# Editing a minibinder against a Bacteroidota HPt domain-containing protein

Target sequence: MLDKAIFASNYEIFDKEIVREIIDIYITEYPDRMSKLEELINLGDLDQIYKAAHSLKGVTANFFDKESEDLARTIEEKGRAGDSNGLKDLFVKLKASTDKLVIELETLKKDYS

Starting binder: PPPPPPARARRNVLFIIAFYFQLYQEAAAAGLDIEDVKREIKAIVKELLEMNKLEDEEEEEEQ

Every structure and outcome here is a computational prediction, with nothing measured in the lab.

## Lys42→Arg and Lys53→Phe

With binder edits Lys42→Arg and Lys53→Phe, predicted binding is weaker than for the starting design, which remains the baseline. Lys42 hydrogen-bonds to the target's Ile13 backbone and rests against its Phe14, while Lys53 forms a salt bridge with target Glu21. Phenylalanine cannot replace that bridge, a plausible cost, though the variant's pose is too uncertain to confirm it.

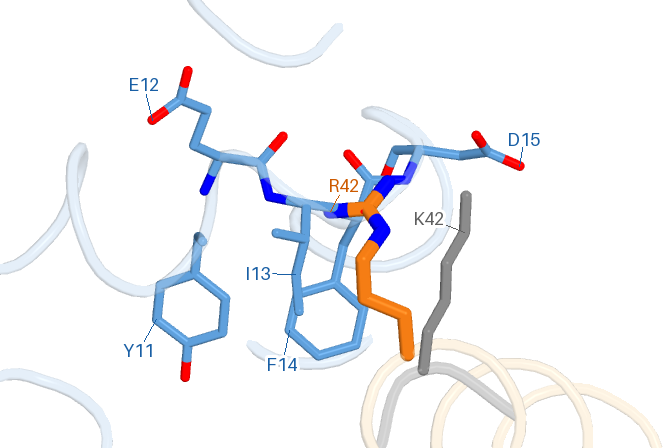
Lys42→Arg overlaid on the earlier pose near target Ile13 and Phe14, with the old side chain gray, the new one orange and target residues blue. Throughout, dashed lines are the polar contacts of just the one model drawn; only those that persist from model to model count as bonds in the text.

## Leu14→Ser and Lys38→Ile

Leu14→Ser with Lys38→Ile weakens the modelled interaction and leaves no reliable pose. Leu14, on the binder's first helix, nestles among target Ile22, Ile25, Tyr26 and Val59, while Lys38, on the second, touches target Ile13. Small, polar serine would probably leave the leucine's hydrophobic pocket underfilled.

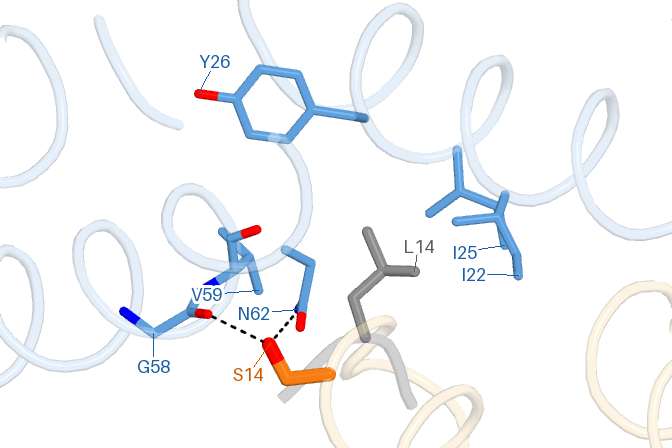
Leu14→Ser among target Ile22, Ile25, Tyr26 and Val59.

## Pro6→Ile, Arg11→Met and Lys38→Glu

Together, Pro6→Ile, Arg11→Met and Lys38→Glu make predicted binding much stronger, and this variant becomes the baseline. Ile6 and Met11, in the binder's loop, make no lasting contact, and Glu38 touches target Ile13 as lysine did. The gains appear elsewhere: binder Asn12 now hydrogen-bonds to target Glu29 and meets Val59, and binder Lys42 leans on target Ile13. Removing Arg11, which grazed target Glu29 and Arg33, may let the loop settle, but no edit is isolated.

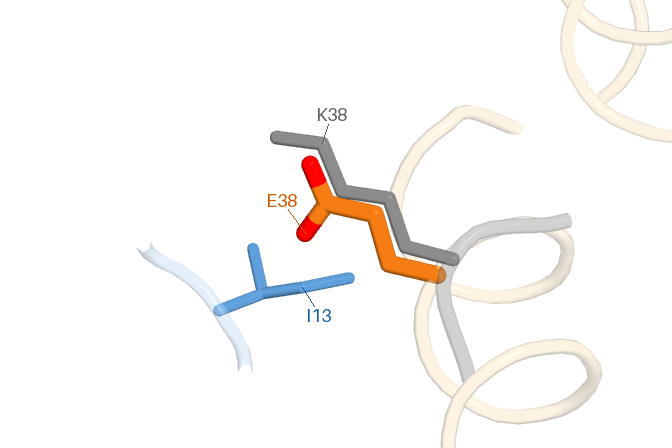
Lys38→Glu beside target Ile13.

## Glu38→Asp and Lys53→Phe

The pairing of Glu38→Asp and Lys53→Phe is computed to be highly unfavorable. Without a dependable pose, I can only infer why: the shorter aspartate may not reach target Ile13, and phenylalanine again forfeits the salt bridge to target Glu21.

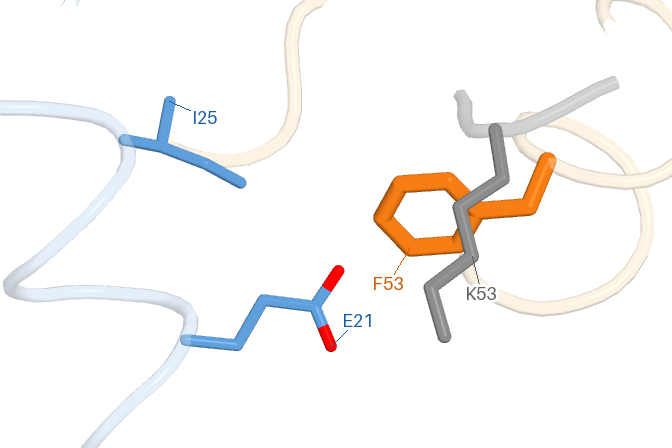
Lys53→Phe near target Glu21 and Ile25.

## Glu38→Asp and Lys53→Asn

Predicted binding is also much weaker with Glu38→Asp and Lys53→Asn, and the pose is unresolved. Asparagine is polar but lacks lysine's charge to pair with target Glu21. Since this variant shares Asp38 with the previous one, either position could be responsible.

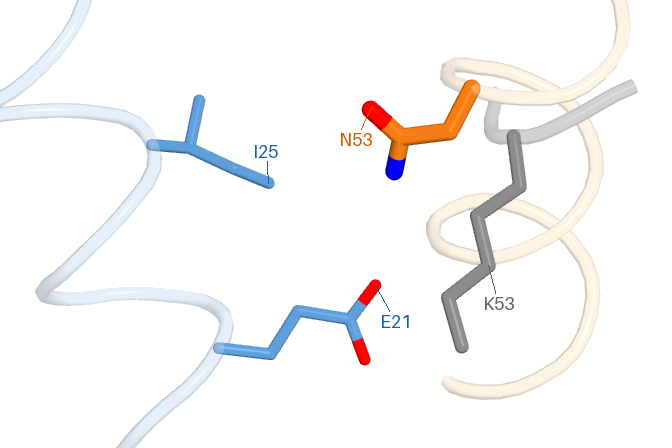
Lys53→Asn overlaid on the earlier pose, near target Glu21 and Ile25.

## Leu49→Lys and Asn52→Gln

Under Leu49→Lys and Asn52→Gln, the modelled interaction gets much weaker, with no clear placement of the binder. Leu49, on the second helix, covers target Ile18, Glu21 and Ile22, whereas Asn52 only brushes target Ile25. Placing a charge against those isoleucines seems the likelier cost, even with a glutamate nearby.

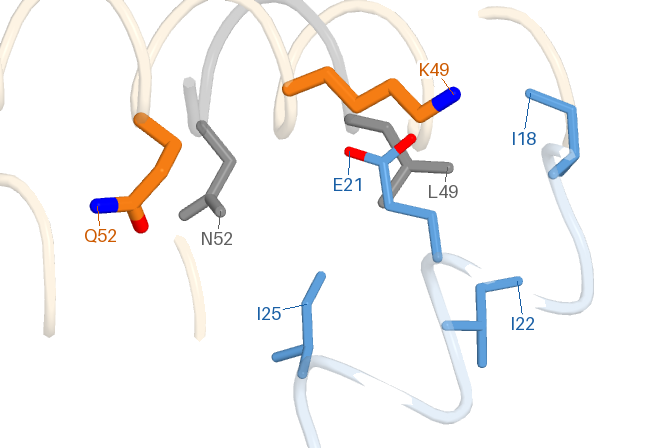
Leu49→Lys and Asn52→Gln overlaid on the earlier pose, beside target Ile18, Glu21, Ile22 and Ile25.

## Leu14→Arg, Lys46→Gln and Leu49→Arg

Combining Leu14→Arg, Lys46→Gln and Leu49→Arg weakens predicted binding greatly, and no trustworthy pose emerges. Lys46 only skims target Ile18, but both leucines cover hydrophobic surface, with Leu14 also reaching target Phe63 in this baseline. Arginines there would probably shed water without adequate compensation.

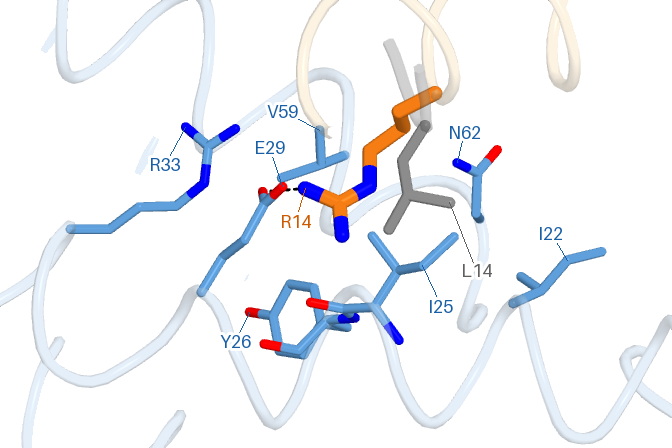
Leu14→Arg near target Ile22, Ile25, Tyr26 and Val59.

## Phe21→Gln and Lys53→Asn

Phe21→Gln with Lys53→Asn is computed to be unfavorable. Binder Phe21 lies against the target's aromatic Tyr11 and Phe14, and glutamine keeps only the Phe14 contact. Asn53 trades the salt bridge to target Glu21 for a hydrogen bond, and binder Asn12 loses both its partners. Asn53 is thus compatible with a defined pose, which casts some suspicion on Asp38 in the earlier pairing.

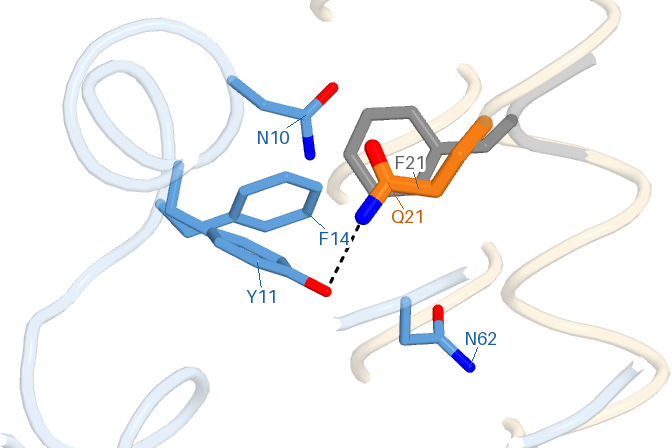
Phe21→Gln beside target Asn10, Tyr11 and Phe14.

## Leu14→Glu and Glu38→Asp

The modelled interaction gets far weaker with Leu14→Glu and Glu38→Asp, and the pose is indeterminate. A carboxylate should suit Leu14's nonpolar pocket poorly. However, every variant carrying Asp38 has fared badly, so the loss cannot be assigned to position 14 alone.

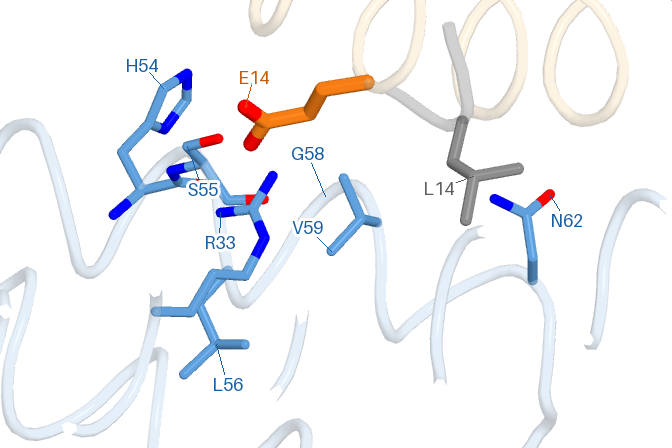
Leu14→Glu overlaid on the earlier pose, near target Ser55, Gly58, Val59 and Asn62.

## Tyr24→Phe and Lys42→Arg

With Tyr24→Phe and Lys42→Arg, predicted binding is stronger, and both edits join the baseline. Position 24 has no persistent target contact before or after, and Arg42 lies against target Ile13 and Phe14 just as lysine did, so the contacts do not explain the gain. Arginine is evidently acceptable here, suggesting that Phe53 was the liability in the first variant.

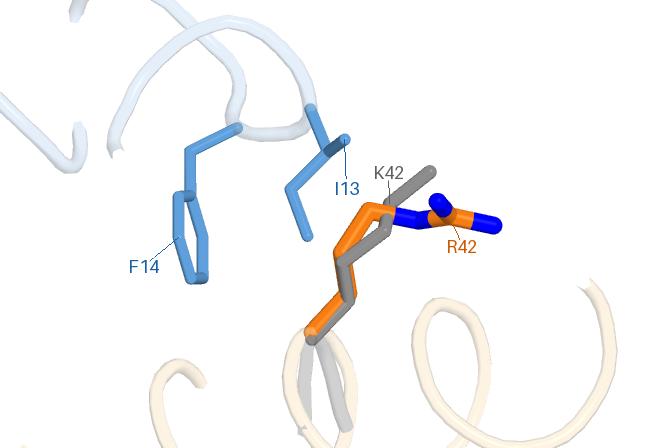
Lys42→Arg against target Ile13 and Phe14.

## Leu14→Phe and Glu38→Lys

Leu14→Phe and Glu38→Lys leave the modelled interaction much weaker. Binder Phe14 keeps the leucine's partners and its backbone hydrogen bond to target Asn62, and Lys38 still touches target Ile13. Binder Ala18 gains a backbone hydrogen bond to target Asn62, and binder Phe21 reaches target Asn10 and Phe64. Yet binder Asn12 loses target Glu29 and Val59, and binder Val13 leaves target Ile25. The larger ring may shift the helix, or restoring Lys38 may undo an earlier benefit.

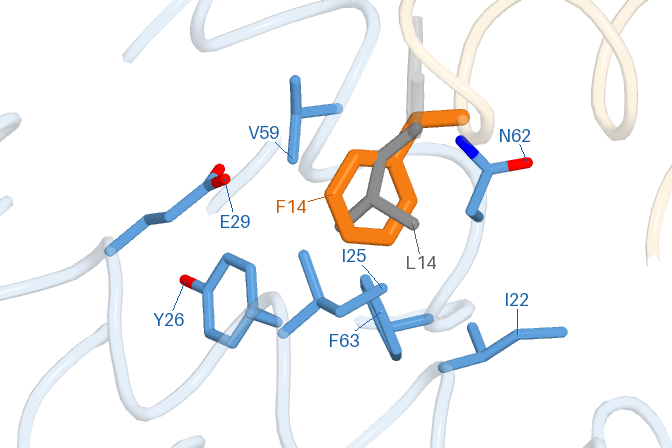
Leu14→Phe among target Ile22, Ile25, Tyr26, Val59, Asn62 and Phe63.

## Asn12→Ser, Phe15→Leu and Arg42→Val

The set Asn12→Ser, Phe15→Leu and Arg42→Val is computed to be very unfavorable. Ser12 keeps the hydrogen bond to target Glu29 but loses Val59. Binder Phe15 spans target His54, Ser55 and Gly58, while leucine gives up His54 and picks up Val59. Val42 retains the arginine's partners, and binder Lys46 gains a salt bridge to target Asp15 and packing against Ile18. Smaller side chains may simply cover the surface less well.

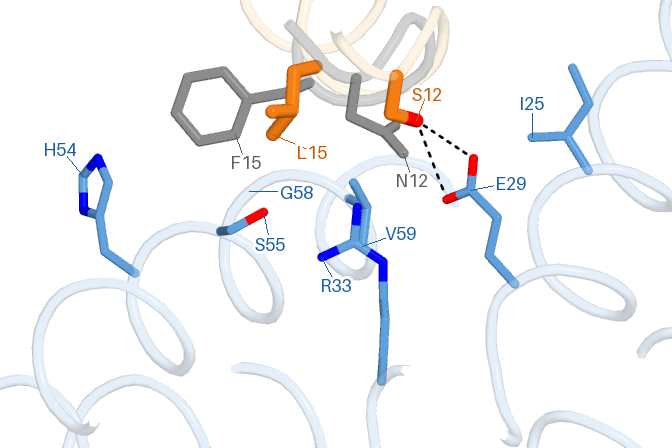
Phe15→Leu and Asn12→Ser near target Glu29, His54, Ser55, Gly58 and Val59.

## Phe21→Ser, Lys46→Met and Leu49→Asp

Predicted binding falls sharply with Phe21→Ser, Lys46→Met and Leu49→Asp, and the binder finds no convincing pose. Lys46 contributes little contact in the baseline. More likely, serine strips the aromatic packing from target Tyr11 and Phe14, while aspartate puts a negative charge beside target Ile18, Ile22 and the like-charged Glu21.

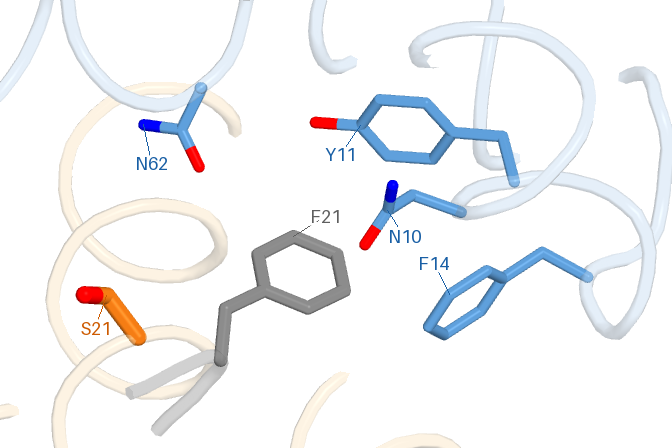
Phe21→Ser overlaid on the earlier pose, near target Tyr11 and Phe14.

## Val13→Lys, Arg42→Trp and Leu49→Glu

For Val13→Lys, Arg42→Trp and Leu49→Glu, the modelled interaction is far weaker and the pose uncertain. Charges replace the nonpolar contacts of binder Val13 with target Ile25 and of binder Leu49 with target Ile18 and Ile22. Tryptophan may also crowd target Ile13 and Phe14. Every charged replacement for Leu49 has accompanied a large loss, although never alone.

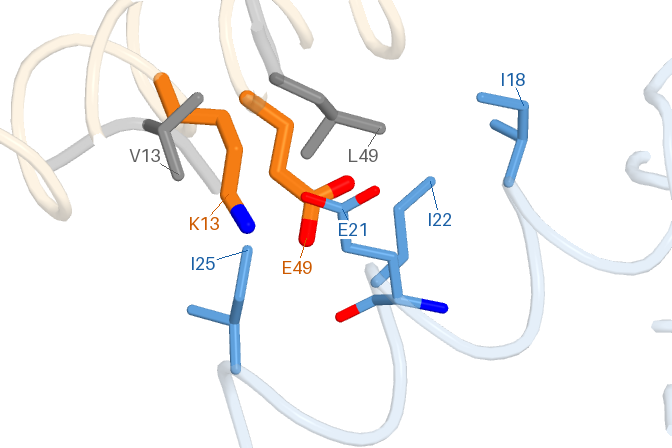
Leu49→Glu and Val13→Lys overlaid on the earlier pose, near target Ile18, Glu21, Ile22 and Ile25.

## Met11→Glu, Asn12→Leu and Ile41→Ser

Met11→Glu, Asn12→Leu and Ile41→Ser make predicted binding much weaker, again without a credible pose. Met11 has no regular partner, but Leu12 cannot reproduce asparagine's side-chain hydrogen bonding toward target Glu29, and serine offers target Phe14 less nonpolar surface than binder Ile41 does. Either loss could matter.

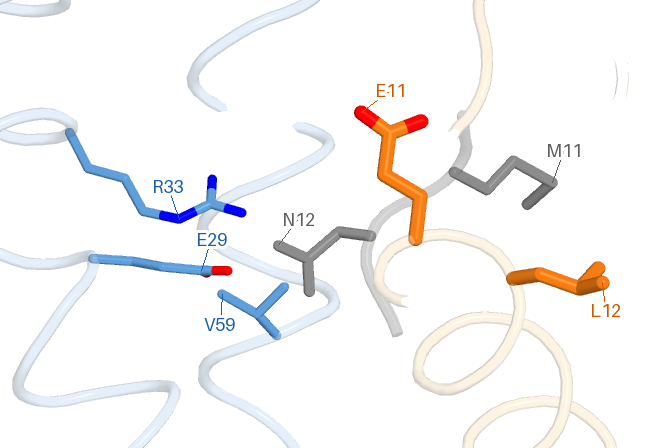
Met11→Glu and Asn12→Leu overlaid on the earlier pose, near target Glu29, Arg33 and Val59.

## Arg8→Gly and Ala28→Lys

With Arg8→Gly and Ala28→Lys, the modelled interaction gets stronger, and the variant becomes the baseline. Neither position holds a target contact before or after, but binder Pro3 now meets target His54 and binder Ile6 meets target Lys51. Glycine's flexibility may let the loop lie against the target, though its effect cannot be separated from that of Lys28.

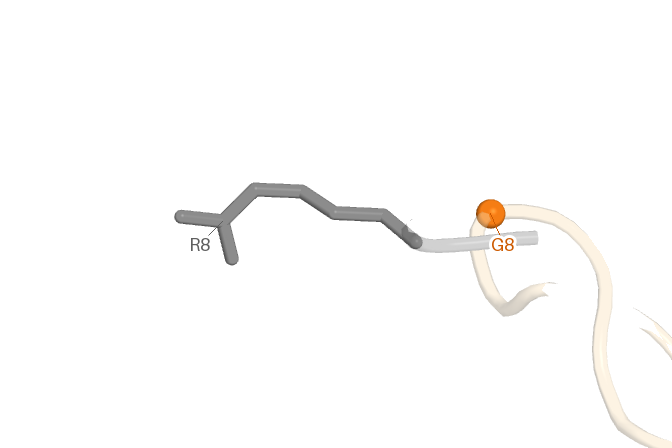
Arg8→Gly with the old binder overlaid on the new pose, and no target residue close enough to draw.

## The resulting design

This last variant is the best overall, with a confidently modelled interface and much stronger predicted binding than the start. It carries Pro6→Ile, Arg8→Gly, Arg11→Met, Tyr24→Phe, Ala28→Lys, Lys38→Glu and Lys42→Arg.

Final binder: PPPPPIAGARMNVLFIIAFYFQLFQEAKAAGLDIEDVEREIRAIVKELLEMNKLEDEEEEEEQ

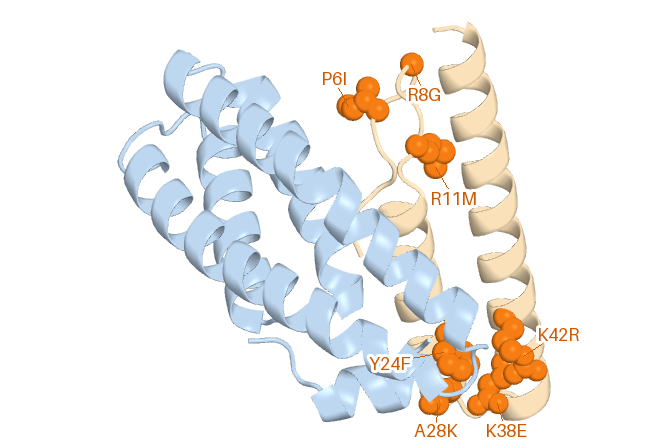
The final complex, with the target pale blue, the binder pale orange and side chains that differ from the start as orange spheres.

## What this target wants

The predictions favor a hydrophobic core: binder Leu14 in the pocket of target Ile22, Ile25, Tyr26, Val59 and Phe63, flanked by binder Val13 and Ile17, with binder Leu49 over target Ile18 and Ile22. They favor aromatic rings at binder 15, across target His54 to Gly58, and at binder 21, against target Tyr11 and Phe14. Binder Glu38, Ile41, Arg42 and Val45 cover the target's Ile13–Phe14 loop.

Around this core, the favored polar pairs are binder Asn12 with target Glu29, binder Gln25 with target Asn10, and binder Lys53 with target Glu21. The backbone at binder 14 and 18 hydrogen-bonds to target Asn62.

The predictions argue against charge at binder 14 or 49, shrinking or enlarging Leu14, removing either aromatic ring, aspartate at 38 and losing the charge at 53. Because edits always came in groups, these preferences are inferences. The predicted gains all preserved the core and changed its margins, including the binder's N-terminal loop.